Designing a minibinder against V-type ATP synthase subunit F

The binder covers a largely hydrophobic stretch of β-strands, along with the neighboring helices and loops, on subunit F of a V-type ATP synthase from candidate-phyla bacteria.

Target sequence: MTIAIVGEEKSILGFKALGVESFFVKEEKDIEAMASKIKEKEVGIIFLMQQTFEKFKSQFDFLFQQALPAVLVVPSAFATEKTNFLKETLERALGTDKINLS

The starting binder has 79 residues in three helices: MTELERAHREGREEYERVLKEVEGKSPEEALRIIFESEIRHAKRLIEVYKKIGDEEGLREAKRALAFLEEAFNRIFNPN

Predicted starting complex, target first:
């Protein structure tokens, strides 16, 4: 299962090390580039940071007009440096499964 | 408006309500509510795609549901 996280670089840079596909969005053209890559990488689930979603709401509309990938818009507070909740969540969703279970 | 277009609109509207609902809740409670909303949406799309005979859409909605259910289980029922 390929999981992606979408947001501003400052908010999501720390998730790259987890093996999550990271899409840094600063302007509208970044969303178009993301749309191409989602299909190429066969992304199954997107965690979309709420602040980024609200800033580019109409540009993300295409995600809500298709069934795949599944889109979870998550509060930006989940990714604060003082809480590791989103990091732990993504680790659980990805699993450490291939290292520990095979 | 087609049934499929209505289903997508309703899912988008539900997302906005859910984001307001989860304000002030714990991160775990908020995420559970968000996941459950998306699971309901995927199930709704499956029913719509079946009804209109859209085989590609049906396959995609079933895959999305499978991914959501797998992730939900891993997150909320860890070993």
């Amino acid at each position: 299962m390929t999981i992606a996280i979408v947001g501003e670089e400052k908010s999501i840079l720390g998730f790259k090390a987890l093996g999550v596909e990271s899409f840094f969005v600063k302007e509208e053209k970044d969303i178009e580039a993301m749309a191409s890559k989602i299909k190429e990488k066969e992304v199954g689930i997107i965690f979309l940071m709420q602040q980024t979603f609200e800033k580019f709401k109409s540009q993300f509309d295409f995600l809500f007009q298709q069934a795949l990938p599944a889109v979870l818009v998550v509060p930006s507070a989940f990714a604060t440096e003082k809480t590791n909740f989103l990091k732990e969540t993504l680790e659980r969703a990805l699993g450490t499964d291939k290292i520990n279970l095979s | 408006m087609t049934e499929l277009e209505r289903a997508h609109r309703e899912g988008r509207e539900e997302y906005e309500r859910v984001l307001k609902e989860v304000e002030g809740k714990s991160p775990e409670e908020a995420l559970r509510i968000i996941f459950e909303s998306e699971i309901r949406h995927a199930k709704r799309l499956i029913e719509v795609y079946k009804k209109i005979g859209d085989e590609e859409g049906l396959r995609e909605a079933k895959r999305a549901l499978a991914f959501l259910e797998e992730a939900f289980n891993r997150i909320f029922n860890p070993n």

All structures and binding effects here come from modeling and have not been tested experimentally. Each round mutates the template, the best binder so far, and mutations carry forward only when the variant replaces it.

1. Q: Would A64L hurt the binder's predicted grip on the target? A: Yes, it would weaken it. Binder A64, in helix 3, only grazes target A67, L68 and A70. Leucine packs against target L68, but binder F35 loses target F47 and binder H8 loses a backbone hydrogen bond. The extra bulk may shift the binder out of place.

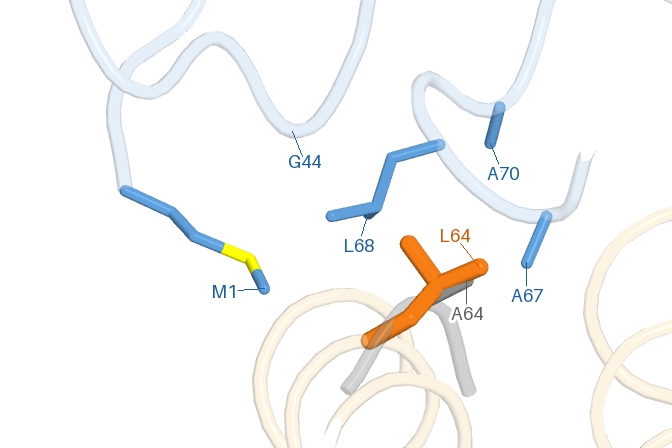
A64L near target A67, L68 and A70, with the old side chain gray, the new one orange and target residues blue. Dashes in these pictures mark polar contacts in a single prediction; the description keeps to bonds found in a majority of the models.

2. Q: Is I34V predicted to bind worse than the template? A: Yes, worse. Both side chains reach from helix 2 to target L72 and P75, so the contacts do not explain the drop. Valine, one carbon smaller, may fill the space less snugly.

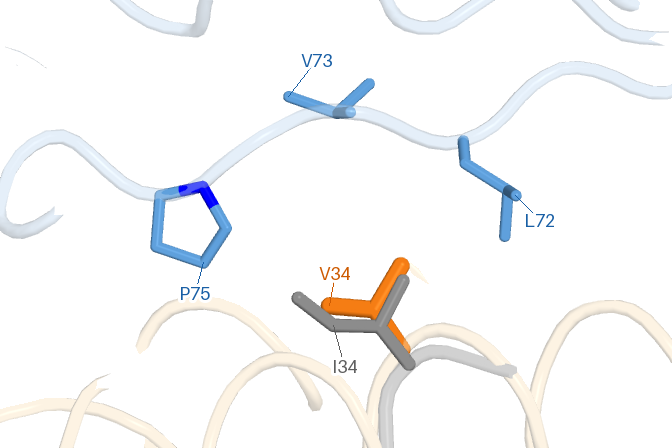
I34V near target L72, V73 and P75.

3. Q: True or false: A64V/R74H is expected to bind less well than the template. A: True, far less well. Binder V64 packs against target L68 and A70, while binder F35 again loses target F47. Later in helix 3, histidine gives up arginine's hydrogen bonds to the backbone of target A93 and L94. Either mutation could be responsible.

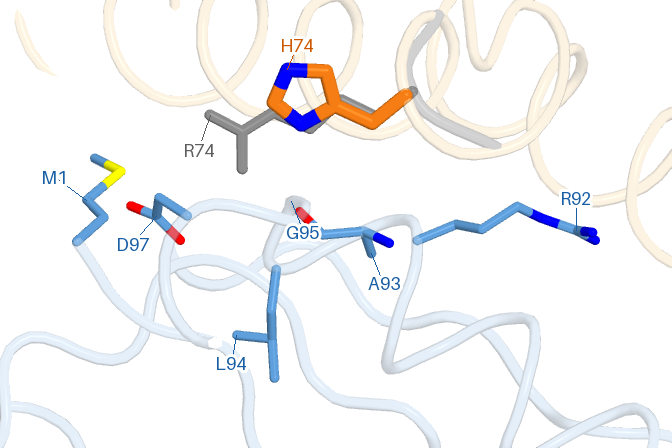
R74H near target R92, A93, L94 and G95.

4. Q: What is A42H likely to do to binding? A: Likely enhance it, and this variant becomes the template. Binder A42, in helix 2, has no lasting contact with the target. Histidine hydrogen-bonds to the backbone of target A67 and packs against A67 and A70. Its polar ring seems well suited to a spot where small side chains leave the backbone accessible.

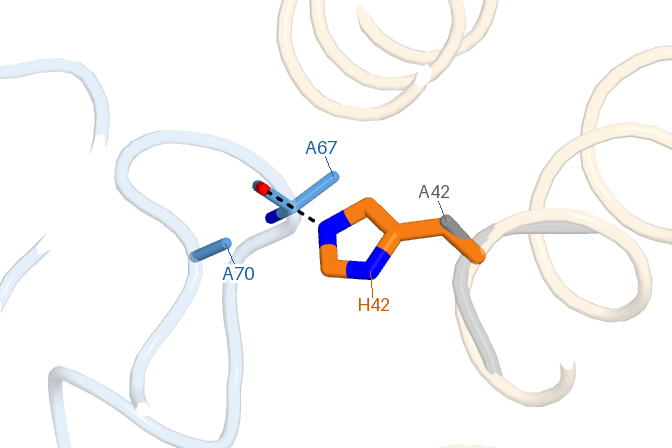
A42H near target A67 and A70.

5. Q: What is the predicted binding verdict on H8F/E38Q? A: No real change, so the template stays. In helix 1, phenylalanine keeps histidine's packing against target Q65 and Q66 but cannot make its backbone hydrogen bonds. In helix 2, glutamine keeps target L72 and adds V71. Either those bonds and the glutamate's charge matter little, or the effects cancel.

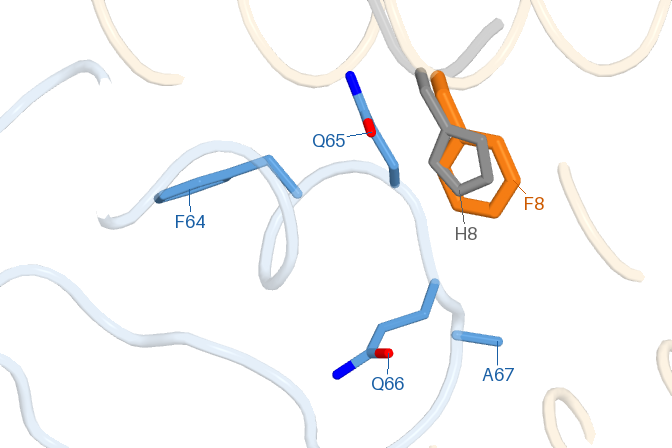
H8F near target F64, Q65 and Q66.

6. Q: Would V22W/R63F hurt the predicted grip? A: Yes, it would weaken it. Tryptophan in helix 1 rests on target P75, which valine only brushes. Phenylalanine in helix 3 meets target M1, as arginine does. These contacts do not account for the loss, and neither mutation is tried alone.

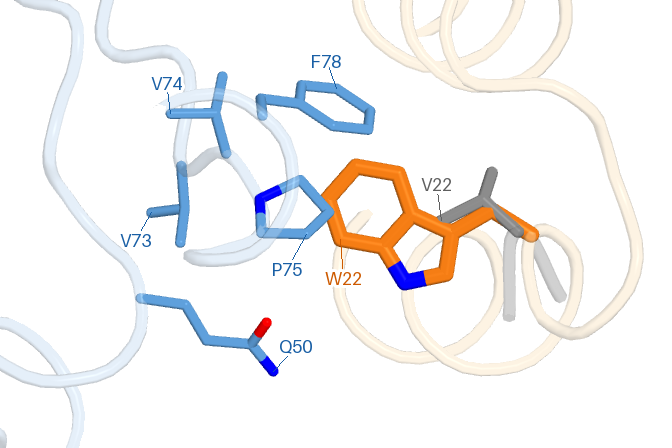
V22W near target V73, V74 and P75.

7. Q: Is A30Y/L31I predicted to bind worse than the template? A: No, they are comparable, and the template is kept. In helix 2, tyrosine retains alanine's contact with target F78, adds V74 and P75, and hydrogen-bonds to the V73 backbone. The adjacent isoleucine holds target F78 and F85 but loses T89. A gain at one position may offset a loss at the other.

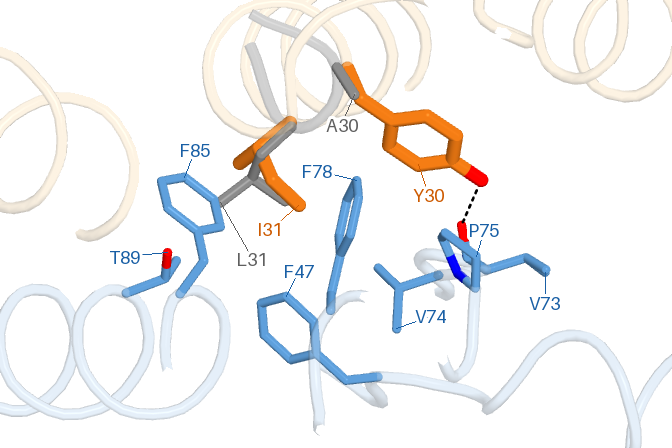
A30Y and L31I near target V73, P75, F78 and F85.

8. Q: True or false: E28G/E38D is expected to bind less well than the template. A: False; it should bind about as well, and the template stays. Glycine nearly abandons the contact between binder E28 and target F85, while aspartate still reaches target L72. Neither helix 2 glutamate seems to need its full length.

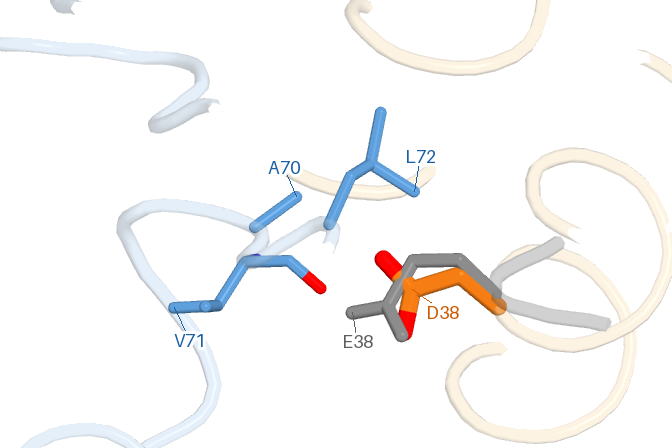
E38D near target A70, V71 and L72.

9. Q: What is H42N likely to do to binding? A: Likely diminish it. Asparagine only skims target A67, losing histidine's backbone hydrogen bond and its packing against A67 and A70. As in round 4, the ring's reach and shape appear to matter, and polarity alone is not enough.

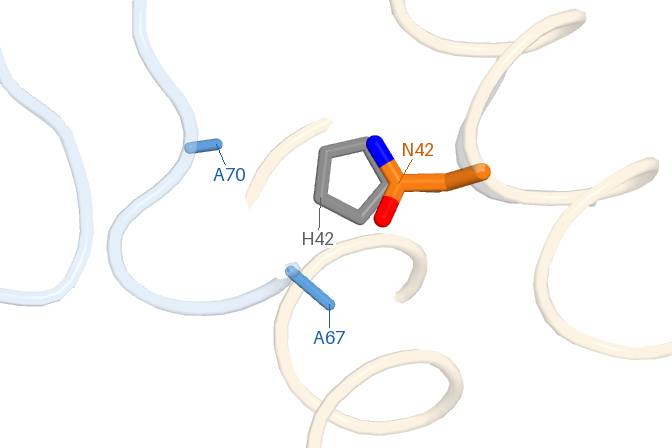
H42N near target A67 and A70.

10. Q: What is the predicted binding verdict on A64R? A: Unfavorable: much weaker binding. Arginine keeps target L68 and adds M1, but binder H42 lets go of target A67 and binder F35 leaves target F47. Every larger residue tried at position 64 coincides with losing F47, which suggests that alanine lets the surfaces sit close together.

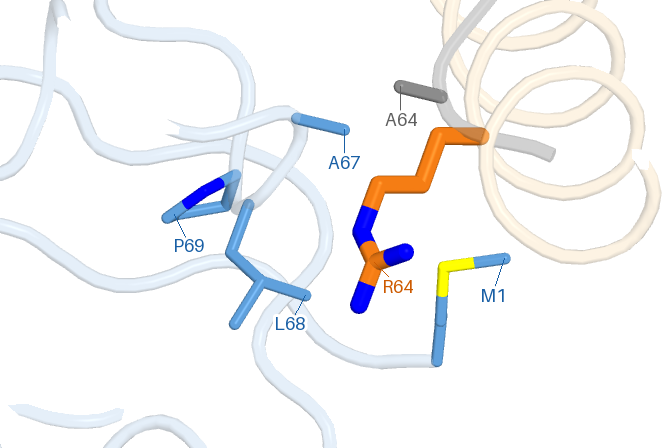
A64R near target M1, A67 and L68.

11. Q: Would L68Y hurt the predicted grip? A: Yes, severely. Binder L68, in helix 3, lies against target strand residues I45 and A70. Tyrosine trades I45 for packing and a backbone hydrogen bond at target V71, while binder F35, E38 and H42 each lose a partner. The ring is probably too large for this site.

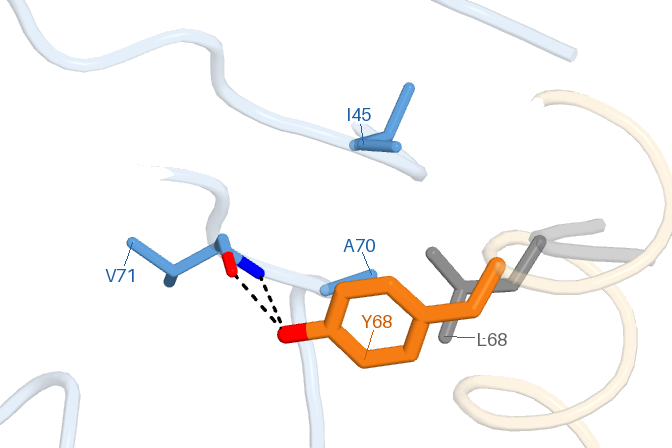
L68Y near target I45, A70 and V71.

12. Q: Is E70K/A71P predicted to bind worse than the template? A: No, it is better, and becomes the new template. In helix 3, lysine packs against target L101 where glutamate has no lasting partner. Proline packs against target L94, whereas alanine only grazes I45 and A93. Binder R74 and I75 each lose a hydrogen bond, but new packing on these leucines may outweigh that. The credit cannot be divided between the mutations.

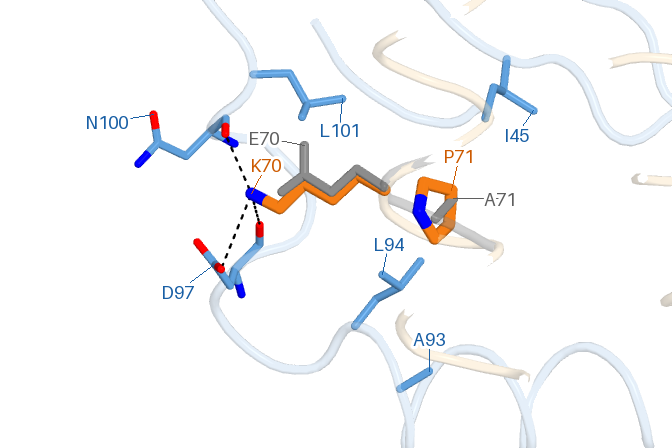
E70K and A71P near target A93, L94 and L101.

13. Q: True or false: H8D/L31Q is expected to bind less well than the template. A: True, by a wide margin. Aspartate loses histidine's hydrogen bond to the target F64 backbone and most of its packing. Glutamine keeps target F85 and hydrogen-bonds to T89, but leaves F78. An amide probably suits this aromatic patch poorly, though the aspartate could also be responsible.

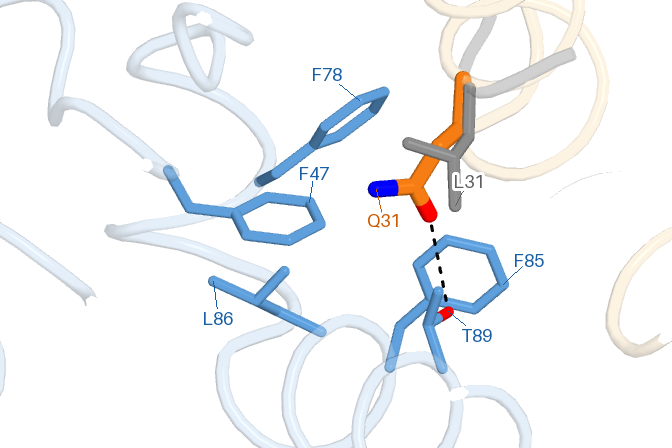
L31Q near target F78, F85 and T89.

14. Q: What is E60N/F67V likely to do to binding? A: Likely enhance it, so both helix 3 mutations join the template. Asparagine keeps glutamate's contact with target L68 without the charge. Valine retains target G44 and L101 but gives up phenylalanine's contacts with M1, T2, I3 and I45. The contacts offer no clear reason for the gain; less bulk or less negative charge might ease the fit.

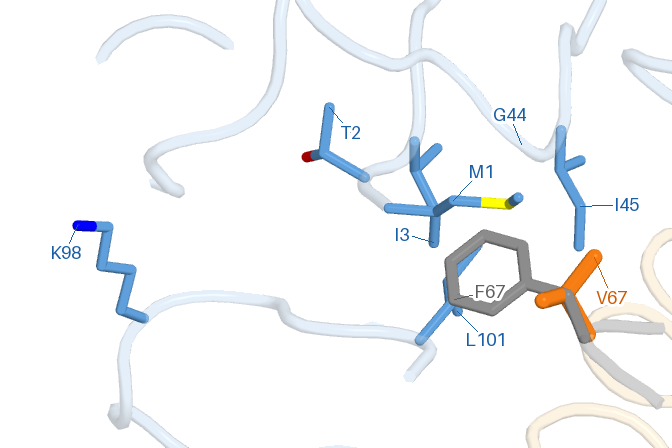
F67V near target M1, G44, I45 and L101.

15. Q: What is the predicted binding verdict on R74K? A: Indifferent, and the template keeps arginine. Lysine packs against target A93 and L94 just as arginine does, so either long, basic side chain seems to serve.

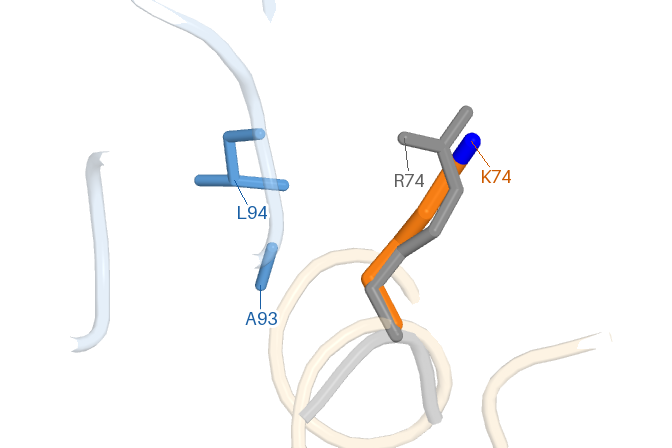
R74K near target A93 and L94.

16. Q: Would L68R/R74K hurt the predicted grip? A: Yes, drastically, and the modeling cannot place this binder reliably. Since R74K alone makes little difference, L68R is the likely cause. It puts a charge where leucine nestles among hydrophobic target I45, A70 and L72, and burying a charge is costly.

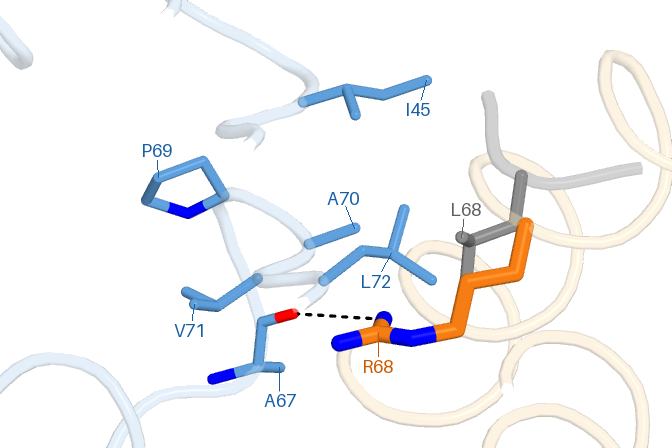
L68R near target I45, A70 and L72.

17. Q: Is F35V predicted to bind worse than the template? A: Yes, far worse. Binder F35, in helix 2, spans target F47 and L72, while valine reaches only L72. Binder V67, L68 and K70 also lose contacts, suggesting that the aromatic ring anchors more than its own patch.

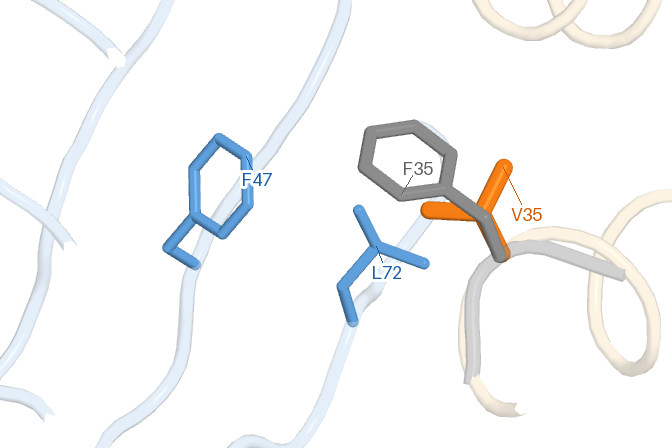
F35V near target F47 and L72.

18. Q: True or false: Y15F is expected to bind less well than the template. A: False; it should bind about as well, and the template is unchanged. In helix 1, phenylalanine keeps tyrosine's contact with target V73 and adds F53 and F64, to no clear benefit. The hydroxyl appears dispensable.

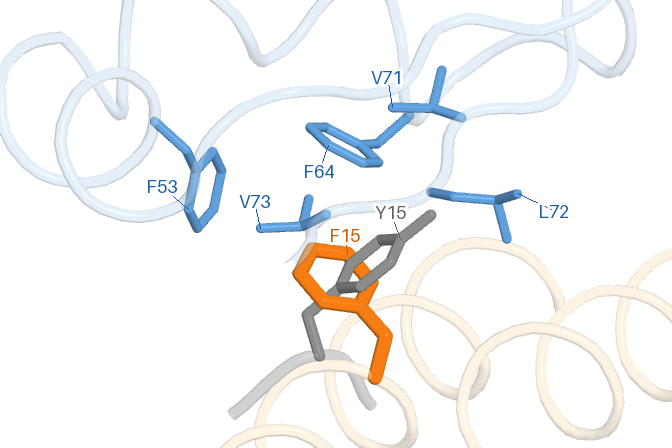
Y15F near target F53, F64 and V73.

The best design overall comes from round 14 and carries A42H/E60N/F67V/E70K/A71P. It is predicted to bind far better than the starting binder, with a confidently modeled interface: MTELERAHREGREEYERVLKEVEGKSPEEALRIIFESEIRHHKRLIEVYKKIGDEEGLRNAKRALAVLEKPFNRIFNPN

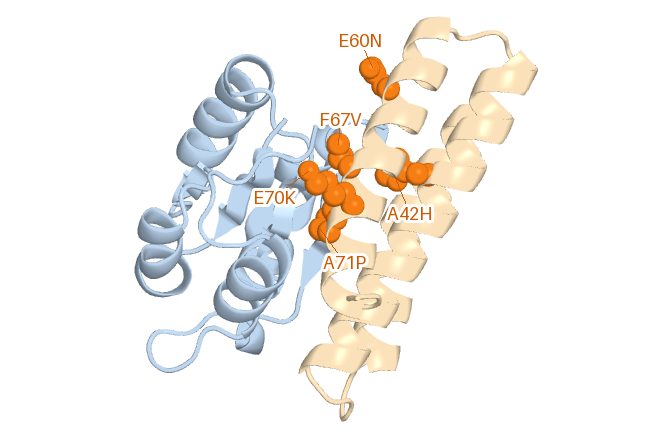
The final complex, with the target pale blue, the binder pale orange and the side chains that differ from the start as orange spheres.

The predictions favor a closely fitted hydrophobic center over the target's strands. That means phenylalanine at binder position 35 against target F47 and L72, isoleucine at 34 beside target L72, and leucine at 68 against target I45, A70 and L72. They also favor alanine at binder 64 and histidine at 42, which reaches the backbone of target A67.

Toward the edges, the predictions favor K70 with P71 in the binder, near target L94 and L101, and N60 with V67, each supported only as a pair. Binder 31 seems to suit an aliphatic residue facing target F78 and F85. Position 74 accepts arginine or lysine, position 15 takes tyrosine or phenylalanine, and positions 28 and 38 look tolerant.

The modeled results argue against enlarging binder 64, shrinking 34, 35 or 42, and placing a bulky ring or a charge at 68. A new contact or hydrogen bond is unlikely to help if it displaces the central packing.